User: The target is a predicted nuclease of the RNase H fold, HicB family, from Bacillales. How does this 72-residue minibinder sit on it?

Target: MVSGYRSGIEGGVKTGMKKELAHYVSLPYTLLVHSIKDESGEYFVGCVLELDGCMSDGDTLEEAYENTQEAMEGYLEVKLAYGDPIPRPIKEKDMLNGNANIYLPETLQQRLTVEAKKEGVSLNQYILRKLSE

Starting design: MIKRIIAFGFDALKKYGDLDETVYKKIDDDIELKAKIVERDKENNRYMVLVEIREKNKPRPRRIYLPLRRPQ

Reply: The binder's fourth strand pairs with target Ser56 and Asp57, while its first helix lies against target Gly74, Glu77 and Val78. Binder lysines and arginines meet acidic target side chains. All structures and binding effects here are predictions, and none of these binders has been made or measured. Each mutant is built on and compared with the best design so far, the template.

User: What do K58N and R69E do?

Reply: Predicted affinity is much lower. Binder Lys58 and Arg69 form salt bridges with target Glu63 and Asp84. The mutant has no reliable pose, but removing one charge and reversing the other probably costs both pairings.

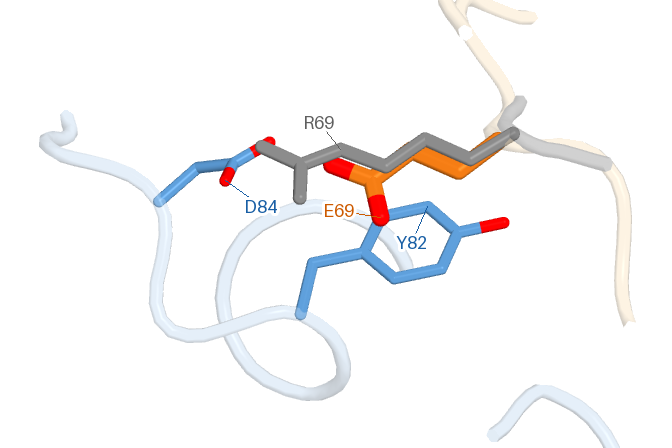
R69E overlaid on the template pose near target Tyr82 and Asp84, with the old side chain gray, the new one orange and target residues blue. Only one of the repeated predictions is pictured each time, with dashes for its possible hydrogen bonds; the description keeps to bonds found in a majority of the models.

User: What about K58H, P59R and P67I?

Reply: This is a far poorer predicted binder, with no dependable placement. In the template, Pro59 touches target Asp59, and Pro67 nestles against target Tyr75, Val78 and Lys79. Replacing both prolines may loosen the backbone, while histidine is a mostly neutral substitute for binder Lys58.

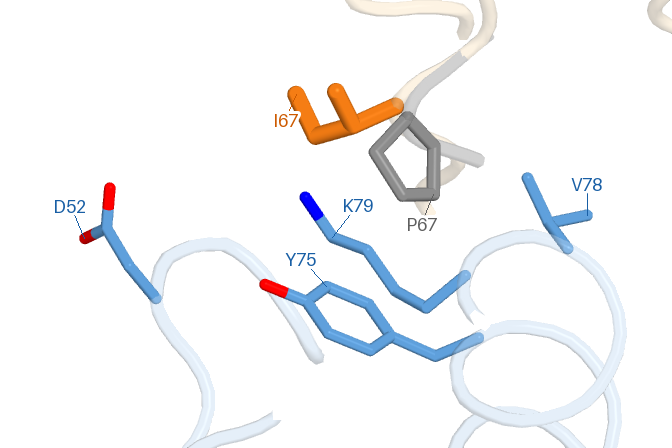
P67I overlaid on the template pose near target Tyr75, Val78 and Lys79.

User: And R63Y with P71V?

Reply: The mutant is expected to be a weaker binder. Binder Arg63 makes backbone hydrogen bonds to target Ser56 and Asp57 and a salt bridge to the latter, while binder Pro71 has no lasting contact. The new pose is uncertain, but tyrosine cannot supply that charge.

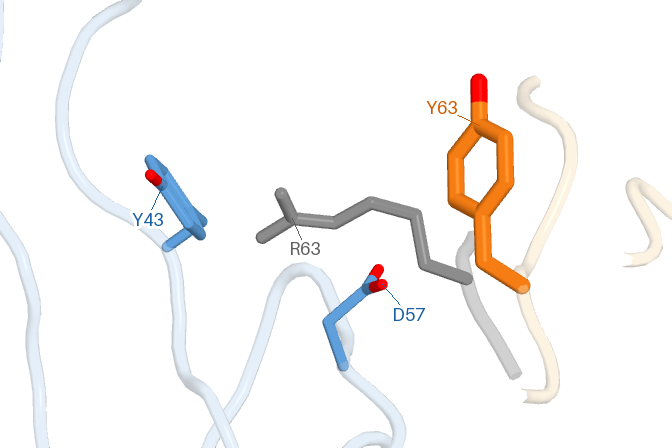
R63Y with target Tyr43 and Asp57.

User: How do I6M and R62K fare?

Reply: They are computed to be unfavorable. Binder Ile6 rests on target Gly74, Glu77 and Val78, and binder Arg62 touches target Asn67 and pairs with Glu70. Both mutations keep the general chemistry, so shape may matter, though the new contacts are unresolved.

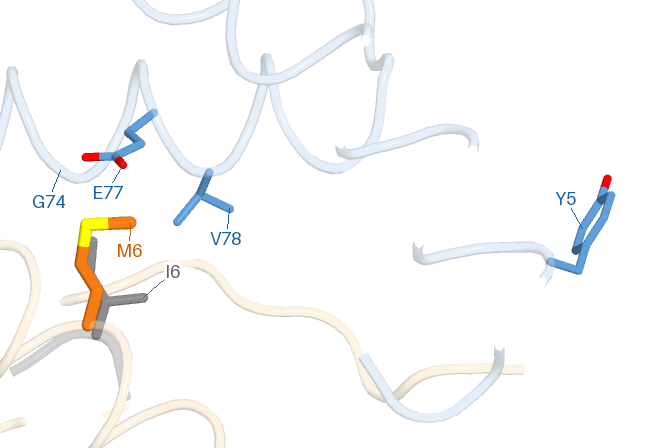
I6M with target Gly74, Glu77 and Val78.

User: What if I6M comes with Y65L and L68D?

Reply: Predicted affinity is far lower, and no clear pose emerges. Binder Tyr65 and Leu68 cover target Met55 and Val78, respectively. Aspartate beside a nonpolar valine is plausibly costly, but its share cannot be separated from the others.

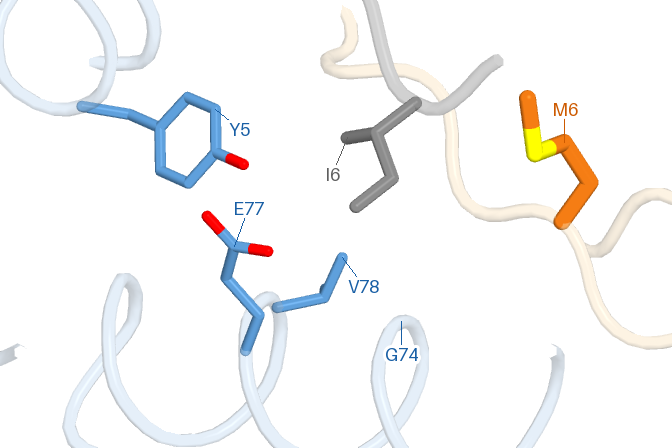
I6M overlaid on the template pose near target Gly74, Glu77 and Val78.

User: What about R60E, R63Y and Y65A?

Reply: The combination is computed to be strongly unfavorable. Binder Arg60 hydrogen-bonds to target Ser40, lies against Tyr43 and pairs with Asp59. Without a trustworthy pose, the inference is that glutamate repels this acidic patch, tyrosine forfeits the bridge to target Asp57, and alanine covers less of target Met55.

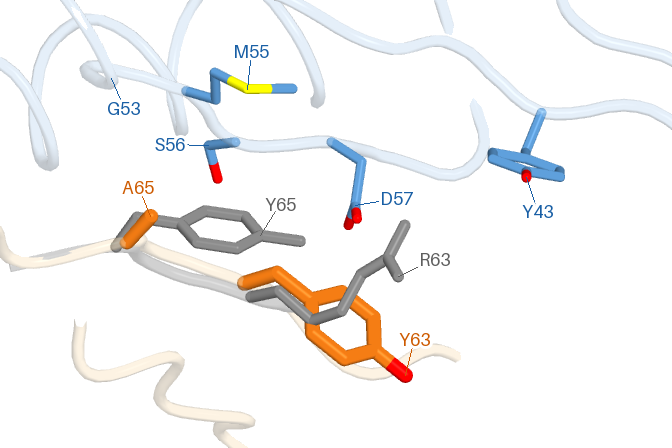
R63Y and Y65A overlaid on the template pose near target Met55, Ser56 and Asp57.

User: And P59Y, R60M and L68T?

Reply: A much weaker binder is expected, and its placement is unclear. Methionine lacks the charge and hydrogen-bond donors that binder Arg60 offers target Asp59 and Ser40. Threonine offers target Val78 less nonpolar surface, and losing binder Pro59 may relax the loop.

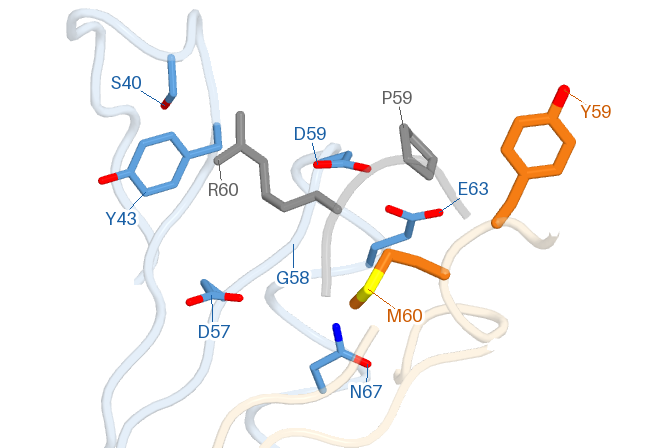
R60M and P59Y overlaid on the template pose near target Ser40, Tyr43 and Asp59.

User: What happens with I64P and P71S?

Reply: Predicted affinity falls sharply. Binder Ile64 sits against target Glu70 and Ala71, whereas binder Pro71 has no regular partner. The mutant cannot be placed reliably, perhaps because proline distorts the pairing strand.

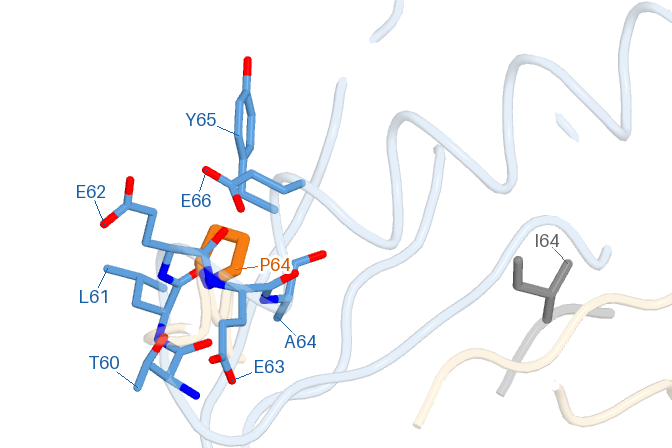
I64P overlaid on the template pose, with target residues Thr60 through Glu66.

User: How about D11E, P61R and P71I?

Reply: This is a poorer predicted binder, with an uncertain pose. Binder Pro61 only grazes target Asp57, and the other two positions make no consistent contact, so the contacts do not explain the loss.

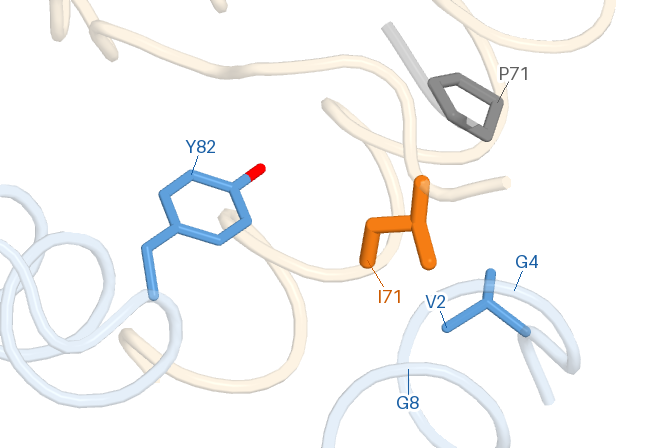
P71I with target Val2, Gly4, Gly8 and Tyr82.

User: What do I6V, T22P and R69K do?

Reply: Predicted affinity is higher, and this mutant becomes the template. Binder Val6 keeps target Gly74 and Val78 but loses Glu77. Like arginine, binder Lys69 lies against target Tyr82, makes a backbone hydrogen bond to it and pairs with Asp84. Binder residue 22 stays out of steady contact, while Ile2 newly reaches target Glu73. No single mutation can take the credit.

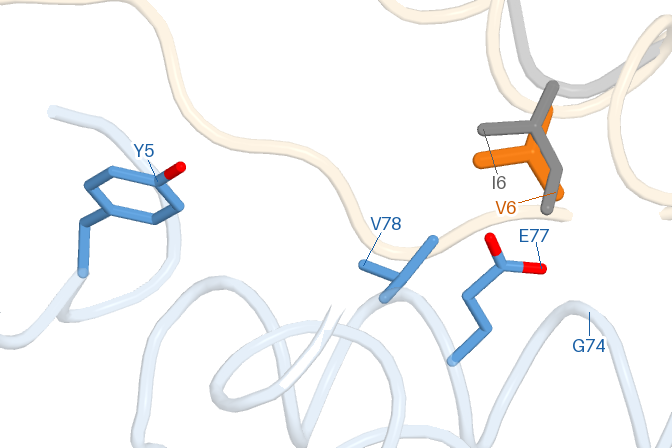
I6V with target Gly74, Glu77 and Val78.

User: And P61A with R63P?

Reply: The pair is computed to be very unfavorable, leaving no credible pose. Binder Pro61 hardly meets the target, but Arg63 bonds through its backbone to target Ser56 and Asp57. Proline has no amide hydrogen and probably disrupts that pairing.

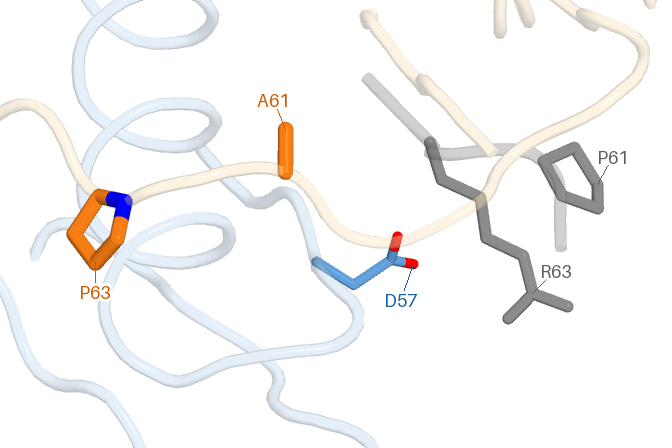
R63P and P61A overlaid on the template pose near target Asp57.

User: What about R60W and L66H?

Reply: This is expected to be a much weaker binder. Tryptophan cannot replace the salt bridge from binder Arg60 to target Asp59. Histidine also adds polarity where binder Leu66 brushes target Gly74, Tyr75 and Val78. Either could contribute, and the new arrangement is unresolved.

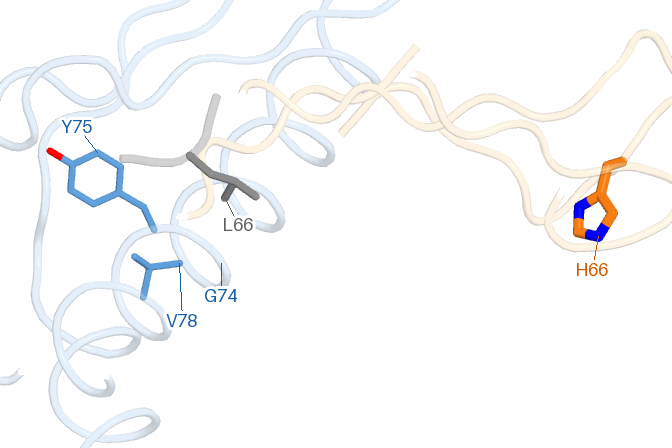
L66H overlaid on the template pose near target Gly74, Tyr75 and Val78.

User: How do R62Q, R63S and I64V fare?

Reply: They give a far poorer predicted binder, with no settled pose. In the template, Arg62 pairs with target Glu70, Arg63 lies along target Asp57, and Ile64 touches target Ala71. Removing two positive charges from beside this acidic surface is a plausible cause, while valine's effect is unclear.

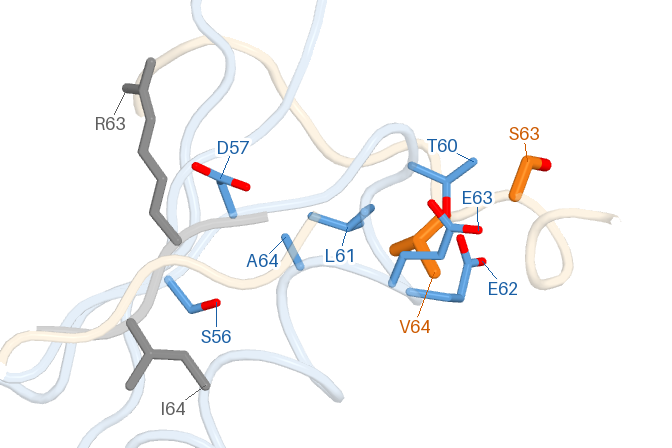
R63S and I64V overlaid on the template pose, with target residues including Ser56 and Asp57.

User: And L13I with R40A?

Reply: Predicted affinity is much higher, making this the new template. Neither binder position holds a target contact before or after. Elsewhere, binder Val6, Phe10 and Leu68 gain packing against target Glu77, Val78 and Tyr82, respectively, while binder Arg63 loses its backbone bond to target Asp57. The fold may settle differently, but the contacts give no direct explanation.

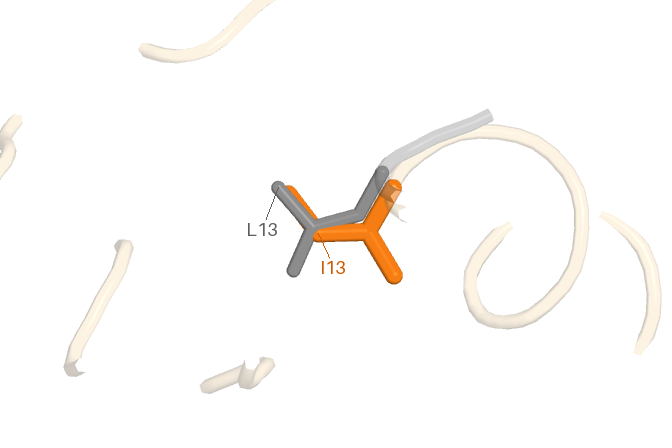
L13I, with the previous binder overlaid on the new pose and no target residue close enough to draw.

User: What happens with R63S and L68M?

Reply: A much weaker binder is expected. Binder Ser63 keeps the backbone bond to target Ser56 but loses the salt bridge to Asp57. Binder Met68 touches target Val78 but not Tyr82, where leucine reaches both. The pose shifts, and binder Lys3 loses its bridge to target Glu77. Backbone pairing alone may be too little to hold the binder in place.

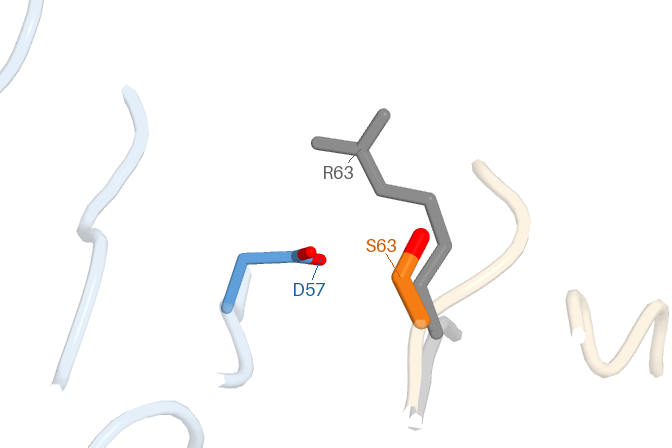
R63S with target Asp57.

User: What about I64V with L68M?

Reply: These are computed to be favorable, and both enter the template. Binder Val64 still touches target Ala71, and Met68 keeps target Val78 and Tyr82, while binder Ile2 loses target Glu73. Those contacts do not explain the gain. Since L68M is tolerated here, R63S is the likelier cause of the preceding loss.

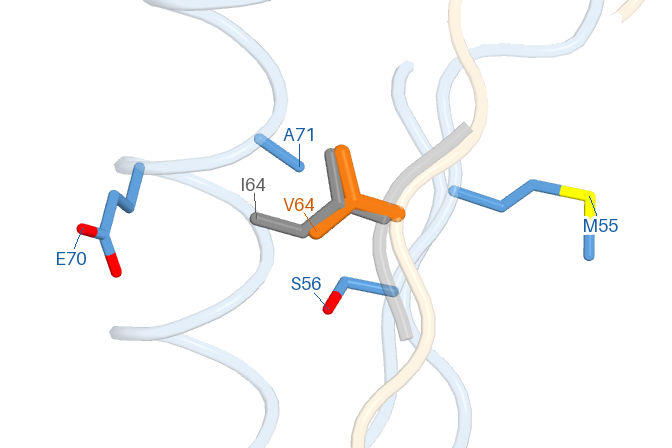
I64V with target Met55, Ser56, Glu70 and Ala71.

User: And R62Q with R63S?

Reply: Predicted affinity is far lower. In the template, Arg62 hydrogen-bonds to target Asn67 and pairs with Glu70, while binder Arg63 pairs with target Asp57. The mutant lacks a reliable pose, probably because its shorter, neutral side chains can form neither salt bridge.

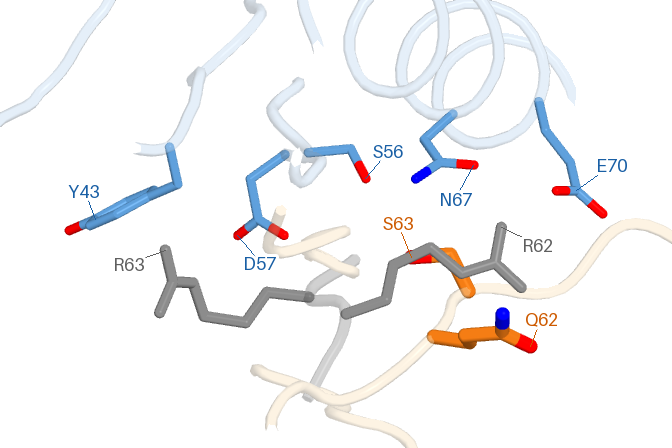
R63S and R62Q overlaid on the template pose near target Asp57, Asn67 and Glu70.

User: Which design is best overall, and what does this target want?

Reply: The best carries I6V, L13I, T22P, R40A, I64V, L68M and R69K. It is a far better predicted binder than the start, with a confidently modelled interface.

Final design: MIKRIVAFGFDAIKKYGDLDEPVYKKIDDDIELKAKIVEADKENNRYMVLVEIREKNKPRPRRVYLPMKRPQ

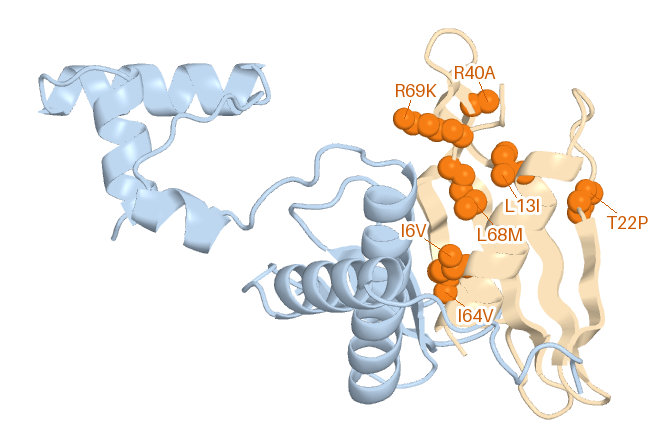
The final complex, with the target pale blue, the binder pale orange and side chains that differ from the start as orange spheres.

The predictions favor positive side chains facing the target's acids. Binder Arg60, Arg62 and Arg63 pair with target Asp59, Glu70 and Asp57, and binder Lys3, Lys58 and Lys69 with target Glu77, Glu63 and Asp84. Binder position 63 also needs a backbone able to pair with target Ser56.

They also favor nonpolar cover along the target helix from Ala71 to Tyr82, supplied by binder Ile2, Val6, Phe10, Val64, Leu66, Pro67 and Met68, with binder Tyr65 over target Met55. Valine is large enough at binder positions 6 and 64, and mutations outside the interface can help.

Since the mutations come in groups, the cautions are inferences: avoid neutralizing or reversing the binder's interface charges, placing proline at its strand positions 63 or 64, or putting polar side chains at 66 or 68.